# Minibinder design against a Chlorophyta CoA-binding domain protein

Target, a CoA-binding domain-containing protein from Chlorophyta: MGRGEEMLDKRTWVVVGNHGRNPIVASLVDRLESNGKVVYRVNPYKKSDDFESIRDIPGARDIECLNLVVNPQVGMSVIEDAAMVGINNVFIQPGASNPDLIQLATSKGMEVHEGCVLVELKSKL

Starting binder, 63 residues: NSDDDVEAQLNSSPARREKVRKFLEAILEEIKRIAEARGGMSELDRKLEEYVRRLLERLRRQQ

Backbone model:
């Protein structure tokens, strides 16, 4: 039983990334939603129609998995926010990780997976 | 462009750049698989392919 496969079974997600500007982030949301997931969008980089922080999401406590798609320094504060609201699973995209980020997430008791949703969650054909 | 996960890694260690390169190539393979199965690319997949190919070119120039 792989951590990534177990996380991909979760239903309610938040994708934290540069929504509206980064096509990888848009594609991650599309992949998750096309697989029946409920997806919240957080963009910590700039003002937009998206939430700026996980803490701003009504019902954030229902979120099961964080898909982290920001640089690792921004990711540190996102991990803190996720831990605060009780999100216990983090799926870190390849460009979003460094050792300090993984250590922080692990210290908060989170299950950590480094991978790519676009590769590991197959498209509905 | 300094605010994206992949773009931040363009100036990282060789090992991290290689991991990112493999990730970007895997995305291109997934787009190819979907396009072949569906007989074409969606607008989102086209934008993704274009972006990924630009990032791969930037990685190549950084080496």
């Amino acid at each position: 039983m792989g951590r990534g496969e177990e996380m991909l079974d979760k239903r309610t997600w938040v994708v934290v990334g540069n929504h509206g500007r980064n096509p990888i982030v848009a594609s991650l949301v599309d992949r998750l939603e096309s697989n029946g997931k409920v997806v919240y969008r957080v963009n910590p980089y700039k003002k937009s129609d998206d939430f700026e922080s996980i803490r701003d999401i009504p019902g954030a406590r229902d979120i099961e998995c964080l898909n982290l798609v920001v640089n690792p320094q921004v990711g540190m504060s996102v991990i803190e926010d996720a831990a605060m609201v009780g999100i216990n699973n983090v799926f870190i995209q390849p460009g979003a990780s460094n050792p300090d980020l993984i250590q922080l997430a692990t210290s908060k008791g989170m299950e950590v997976h480094e991978g790519c949703v676009l590769v590991e969650l197959k498209s509905k054909l | 462009n300094s605010d994206d996960d992949v773009e931040a890694q363009l100036n990282s260690s060789p090992a991290r750049r290689e991991k990112v390169r493999k990730f970007l190539e895997a995305i291109l393979e997934e787009i190819k698989r979907i396009a072949e199965a569906r007989g074409g690319m969606s607008e989102l997949d086209r934008k993704l392919e274009e972006y990924v190919r630009r990032l791969l070119e930037r990685l190549r120039r950084q080496q």

The site included the target's helical Pro23, Ile24, Ala26, Asp30 and Arg31, and loops bearing Asn22, Tyr45, Pro94, Cys116 and Ser123. All three binder helices reached it. Every structure and every verdict on binding here came from computation, not measurement. Each round modified the reference, meaning the best design so far.

## 1. Asp4Tyr/Leu44Phe

The binder's Asp4, in helix 1, hydrogen-bonded to target Asn22, while Leu44, in helix 3, rested on target Ala26 and Asp30. With both made aromatic, the variant underperformed in silico. It had no reliable docked structure, so the lost polar group and the added bulk both remained possible causes.

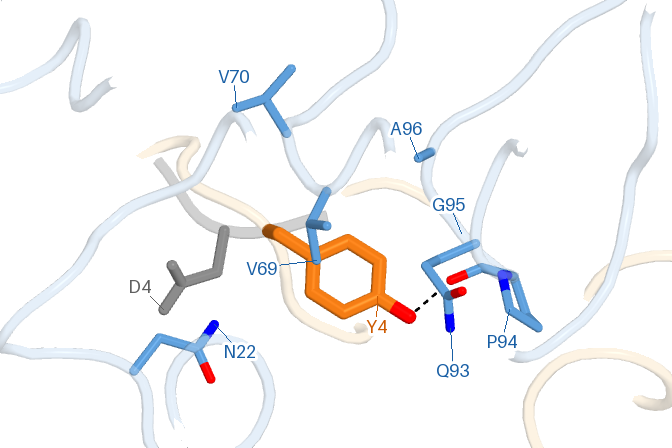
Asp4Tyr near target Asn22, Val69, Val70 and Gln93 to Ala96, with the old side chain gray, the new one orange and the target blue. Only one of the repeated predictions is pictured each time, with dashes for its possible hydrogen bonds; the text counts only contacts that most of the models share.

## 2. Ala26Ile/Leu48Ile

Binder Ala26, in helix 2, grazed target Val119, and Leu48, in helix 3, lay against target Pro23 and Ile24. Predicted affinity fell, and the binder's placement became uncertain. Isoleucine branches close to the backbone and may have fitted either position poorly.

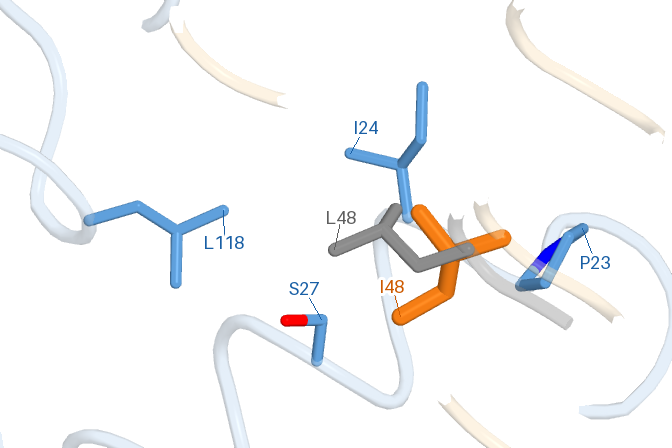
Leu48Ile with target Pro23, Ile24, Ser27 and Leu118.

## 3. Arg38Gln/Leu48Phe

Arg38, in the binder's helix 2, brushed target Ser123 and Leu125, and Leu48 covered target Pro23 and Ile24. This pair gave a poorer predicted binder with no dependable pose. Phenylalanine may have been too bulky, although its effect could not be separated from the loss of the arginine.

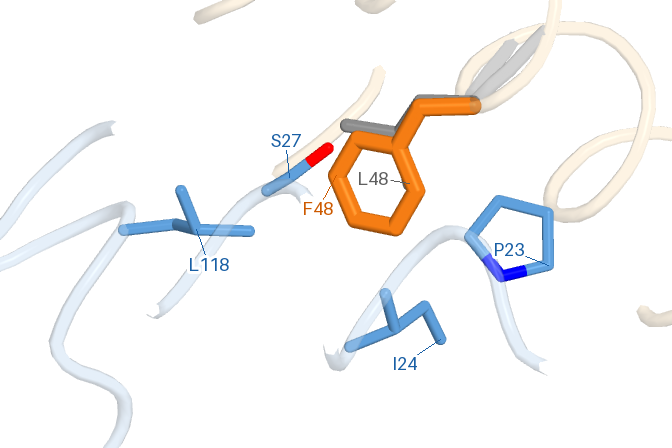
Leu48Phe superimposed on the reference, with target Pro23, Ile24, Ser27 and Leu118.

## 4. Leu24Asn/Leu48Glu

Both binder leucines faced target Ile24, Leu24 only marginally from helix 2 and Leu48 more closely. The modelled interaction got weaker, and no clear binding mode emerged. Two polar side chains were probably a poor match for this nonpolar surface.

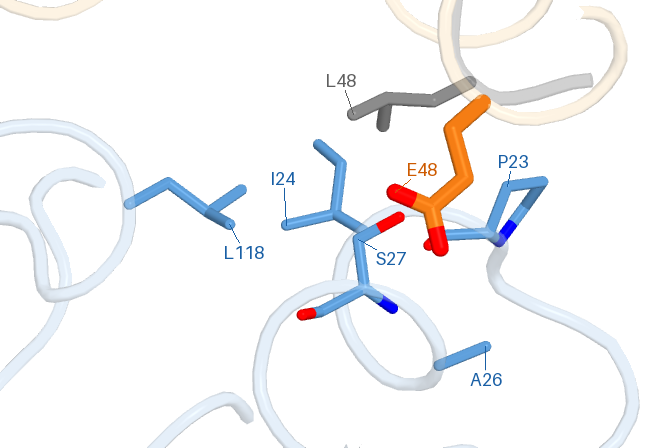
Leu48Glu superimposed on the reference, with target Pro23, Ile24, Ala26, Ser27 and Leu118.

## 5. Leu48Glu

Here only the binder leucine lying on target Pro23 and Ile24 was replaced. The variant was predicted to bind worse, again without a trustworthy pose. Glutamate at this position was therefore enough to do harm, probably because burying a carboxylate against hydrocarbon costs it its water and offers no partner in return.

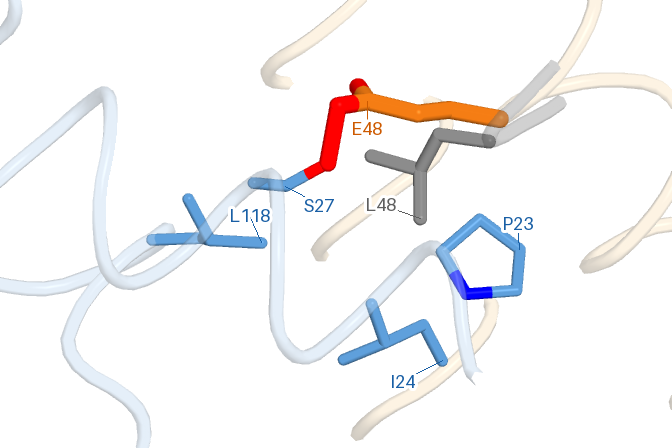
Leu48Glu with target Pro23, Ile24, Ser27 and Leu118.

## 6. Arg16Glu

Binder Arg16, in helix 2, made only glancing contact with target Asn98 and Pro99. Reversing its charge raised predicted affinity greatly, and this variant became the reference.

Glu16 itself had no persistent target partner. Elsewhere, binder Gln9 gained contact with target Pro72, and binder Ala26 settled onto Val119. Helix 1 gave up its backbone hydrogen bond to target Tyr45 and its packing against Asn22 and Val69. These shifts did not explain so large a gain, which may have reflected altered electrostatics or binder conformation.

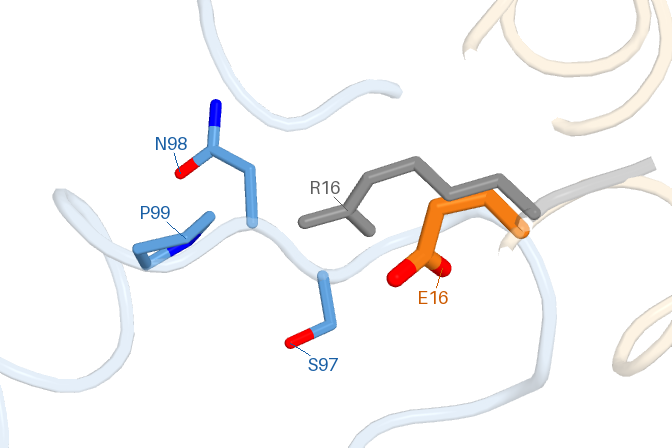
Arg16Glu with target Ser97, Asn98 and Pro99.

## 7. Phe23Leu/Tyr51Pro

Binder Phe23, in helix 2, sat on target Pro94, Gly115 and Cys116, while Tyr51, in helix 3, spanned target Asn22, Pro23 and Ile24. The double change underperformed badly in silico and could not be docked with confidence. Two broad rings were removed at once, and proline may also have distorted helix 3.

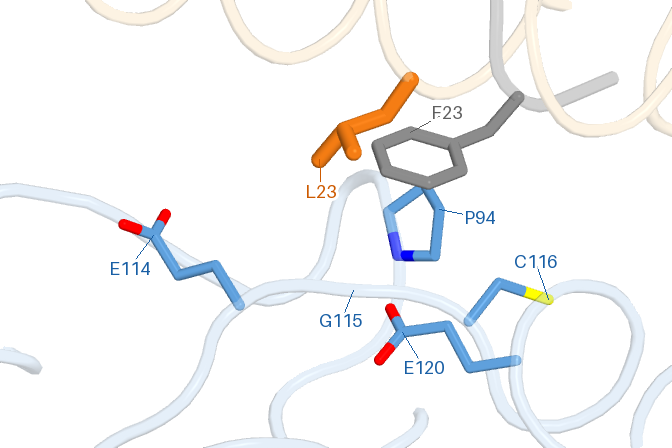
Phe23Leu with target Pro94, Glu114, Gly115, Cys116 and Glu120.

## 8. Phe23Tyr/Ala26Pro

In helix 2 of the binder, Phe23 covered target Pro94, Gly115 and Cys116, and Ala26 met target Val119. Predicted affinity stayed about level, and the reference was kept.

Tyr23 preserved the ring's contacts and added Val119, which Pro26 also touched. Binder Lys19 formed a salt bridge with target Glu114, and Glu30 hydrogen-bonded to the target backbone at Ser123. The retained packing probably accounted for the tolerance, and the extra polar contacts brought no net benefit.

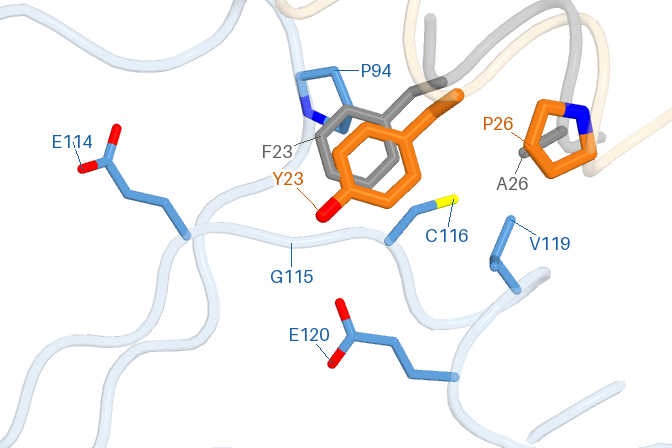
Phe23Tyr/Ala26Pro with target Pro94, Glu114, Gly115, Cys116, Val119 and Glu120.

## 9. Ile34Asp

The binder's Ile34, in helix 2, leaned on target Ser123. With aspartate there, the modelled interaction got much weaker.

Asp34 formed a salt bridge with target Arg31, but binder Glu30 lost its own bridge to that arginine and paired with target Lys122. Binder Arg33 ended up near the like-charged Lys122, and Arg38 lost a hydrogen bond to target Ser123. The new charge apparently rearranged existing pairings while sacrificing useful packing.

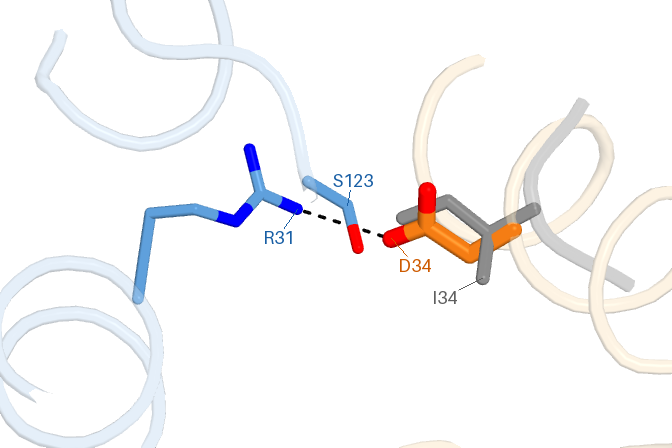
Ile34Asp with target Arg31 and Ser123.

## 10. Tyr51Ala

Binder Tyr51 stretched across target Asn22, Pro23 and Ile24. Cutting it back to alanine produced a far poorer predicted binder. Ala51 reached only Pro23, which suggested that the ring's broad coverage mattered.

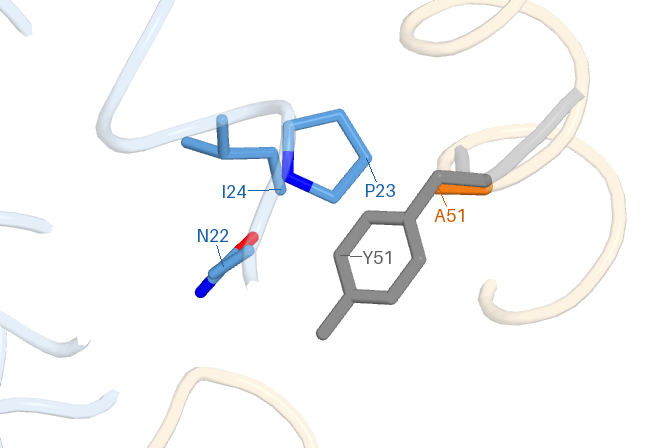
Tyr51Ala with target Asn22, Pro23 and Ile24.

## 11. Glu16Lys/Leu24Val

Binder Glu16 had no regular target contact, and Leu24 just reached target Ile24. Predicted affinity dropped steeply, leaving no credible pose. A penalty for restoring positive charge at position 16 would agree with round 6, but the shorter valine could also have contributed.

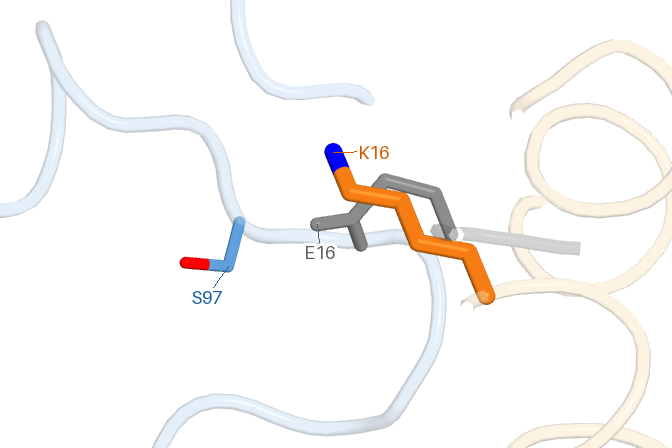
Glu16Lys with target Ser97.

## 12. Asp3Ser/Tyr51Val

Asp3, in the binder's helix 1, had no lasting hold on the target in this reference, whereas Tyr51 covered target Asn22, Pro23 and Ile24. The variant was predicted to bind much worse.

Ser3 likewise found no partner. Val51 kept Pro23 and Ile24 but missed Asn22, and binder Lys47 came to rest on Pro23. Given round 10, the smaller side chain at 51 was the likelier cause, though it was not isolated here.

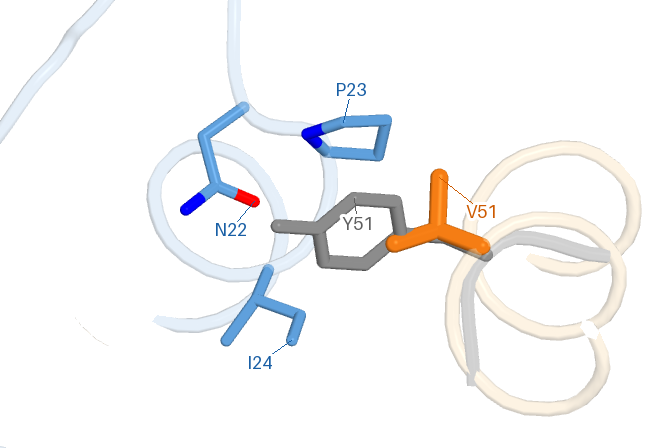
Tyr51Val with target Asn22, Pro23 and Ile24.

## 13. Leu44His

Binder Leu44 nestled against target Ala26 and Asp30. The histidine variant underperformed by a wide margin in silico.

His44 merely skimmed Asp30. Binder Val52 gained target Ile24, but binder Ala26 left target Val119 and Arg38 lost its hydrogen bond to target Ser123. A flat, polar imidazole probably could not reproduce leucine's fit on the target helix.

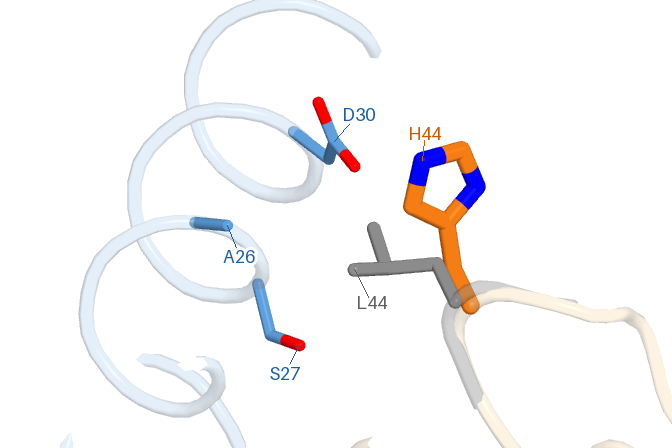
Leu44His with target Ala26, Ser27 and Asp30.

## 14. Val6Arg/Glu7Asp

In helix 1, binder Val6 lightly touched target Asn22 and Pro94, and Glu7 had no consistent contact. The pair outperformed the reference in silico and replaced it, with Glu16 carried along.

Arg6 lay against target Tyr45 and made backbone-mediated hydrogen bonds with Tyr45 and Asn71, including one between the two main chains at Asn71. Asp7 packed against target Asn18 and Asn22 and hydrogen-bonded to the latter. Binder Val52 gained target Ile24, while Gln9 lost its packing on Gly95. Better anchoring of helix 1 in these polar loops was the likely reason, but neither change was tested alone.

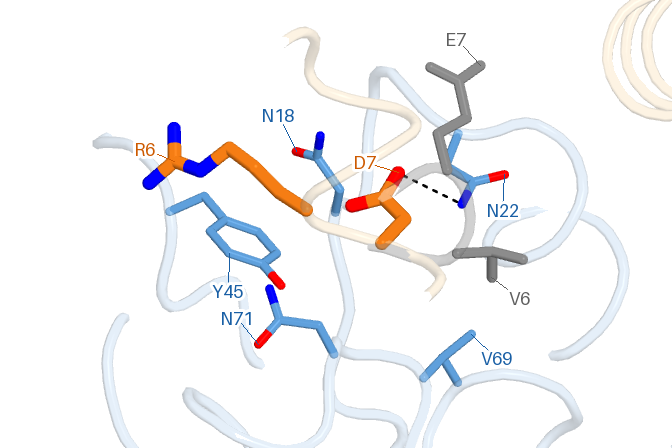
Val6Arg/Glu7Asp, with the old binder overlaid on the new pose, beside target Asn18, Asn22, Tyr45, Val69 and Asn71.

## 15. Ala26Gly

The binder's Ala26 now only grazed target Val119. Removing its methyl group weakened the modelled interaction.

Gly26 held no stable contact. Binder Phe23 and Ile27 picked up target Ile24 while losing Gly115 and Cys116 respectively, and Glu16 approached the like-charged target Glu114. Losing the small spacer, or glycine's flexibility, may have let helix 2 slip.

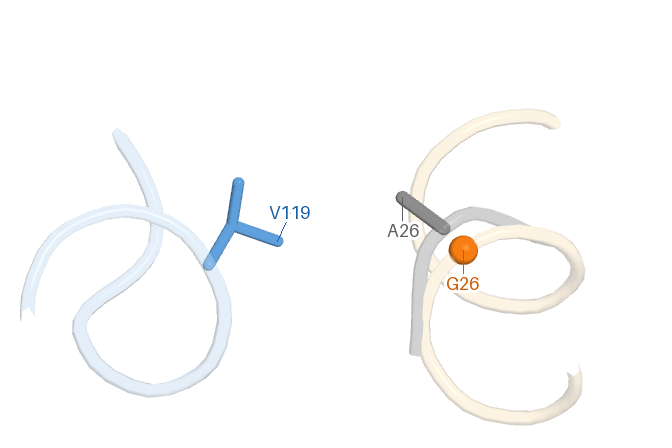
Ala26Gly with target Val119.

## 16. Phe23Met/Ile31Val

Binder Phe23 rested on target Pro94, Gly115 and Cys116, while Ile31, also in helix 2, had no sustained target contact. The variant was predicted to bind about as well as the reference, which stayed in place.

Met23 retained Pro94 and Cys116, and Val31 remained out of contact. Binder Glu16 met target Gly95 and Ser97, hydrogen-bonding to the Gly95 backbone, while Ile27 lost Cys116. A long nonpolar chain seemed able to stand in for the ring.

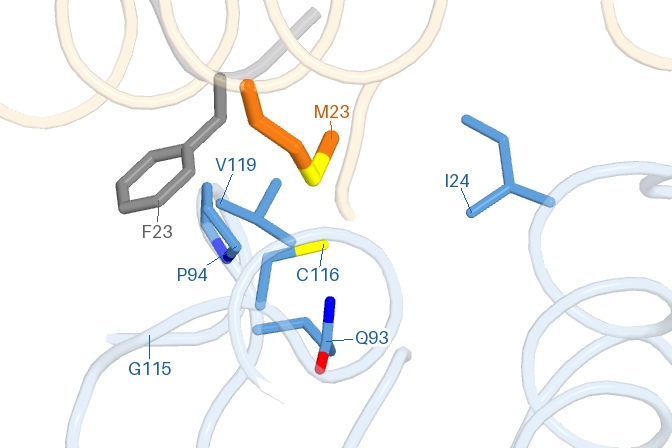
Phe23Met with target Ile24, Gln93, Pro94, Gly115, Cys116 and Val119.

## 17. Phe23Met/Tyr51Ala

Binder Phe23 covered target Pro94, Gly115 and Cys116, and Tyr51 covered target Asn22, Pro23 and Ile24. Replacing both lowered predicted affinity.

Met23 behaved as before, and Ala51 reached only Pro23. Binder Ile27 again lost target Cys116, while Glu16 hydrogen-bonded to the Gly95 backbone, touched Ser97 and neared Glu114. Rounds 10 and 16 pointed to the missing tyrosine as the main cost.

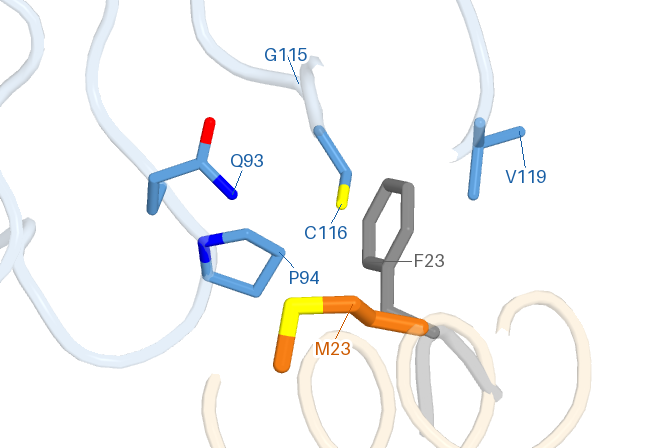
Phe23Met with target Gln93, Pro94, Gly115, Cys116 and Val119.

## What the predictions favored

The best design came from round 14 and carried Val6Arg/Glu7Asp/Arg16Glu. It was predicted to bind far better than the start, with a confidently modelled interface.

Final binder: NSDDDRDAQLNSSPAEREKVRKFLEAILEEIKRIAEARGGMSELDRKLEEYVRRLLERLRRQQ

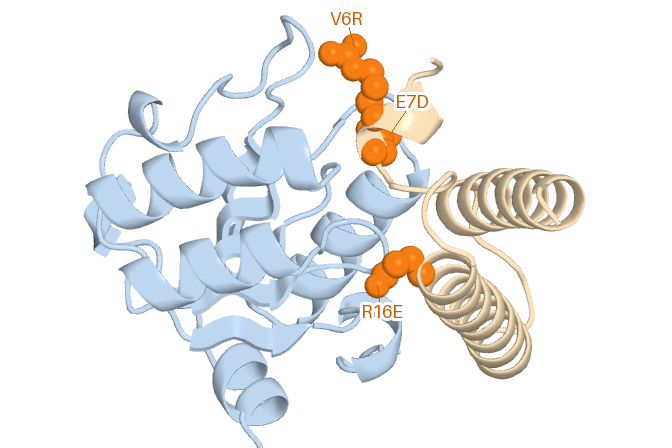
The final complex, with the target pale blue, the binder pale orange and side chains that differ from the start as orange spheres.

On helix 3, the predictions favored a broad ring at binder position 51 over target Asn22, Pro23 and Ile24. They also favored leucines at 48, on target Pro23 and Ile24, and at 44, on target Ala26 and Asp30. Every variant altering these three positions fared worse, though only Tyr51Ala, Leu48Glu and Leu44His were tested alone.

On helix 2, they favored a large, mostly nonpolar side chain at 23 against target Pro94 and Cys116, with tyrosine and methionine tolerated in paired changes. Alanine was preferred to glycine at 26, and isoleucine to aspartate at 34, where it packed on target Ser123 and Leu125 beside the salt bridge from binder Glu30 to target Arg31. Glutamate was strongly preferred to arginine at 16, for reasons the contacts left unclear.

On helix 1, they favored Arg6 and Asp7 together, hydrogen-bonding with target Asn22, Tyr45 and Asn71. The changes to avoid, by these predictions, were shrinking Tyr51, removing the side chain at 26, and putting polar or charged groups in place of the packing residues at 34, 44 and 48.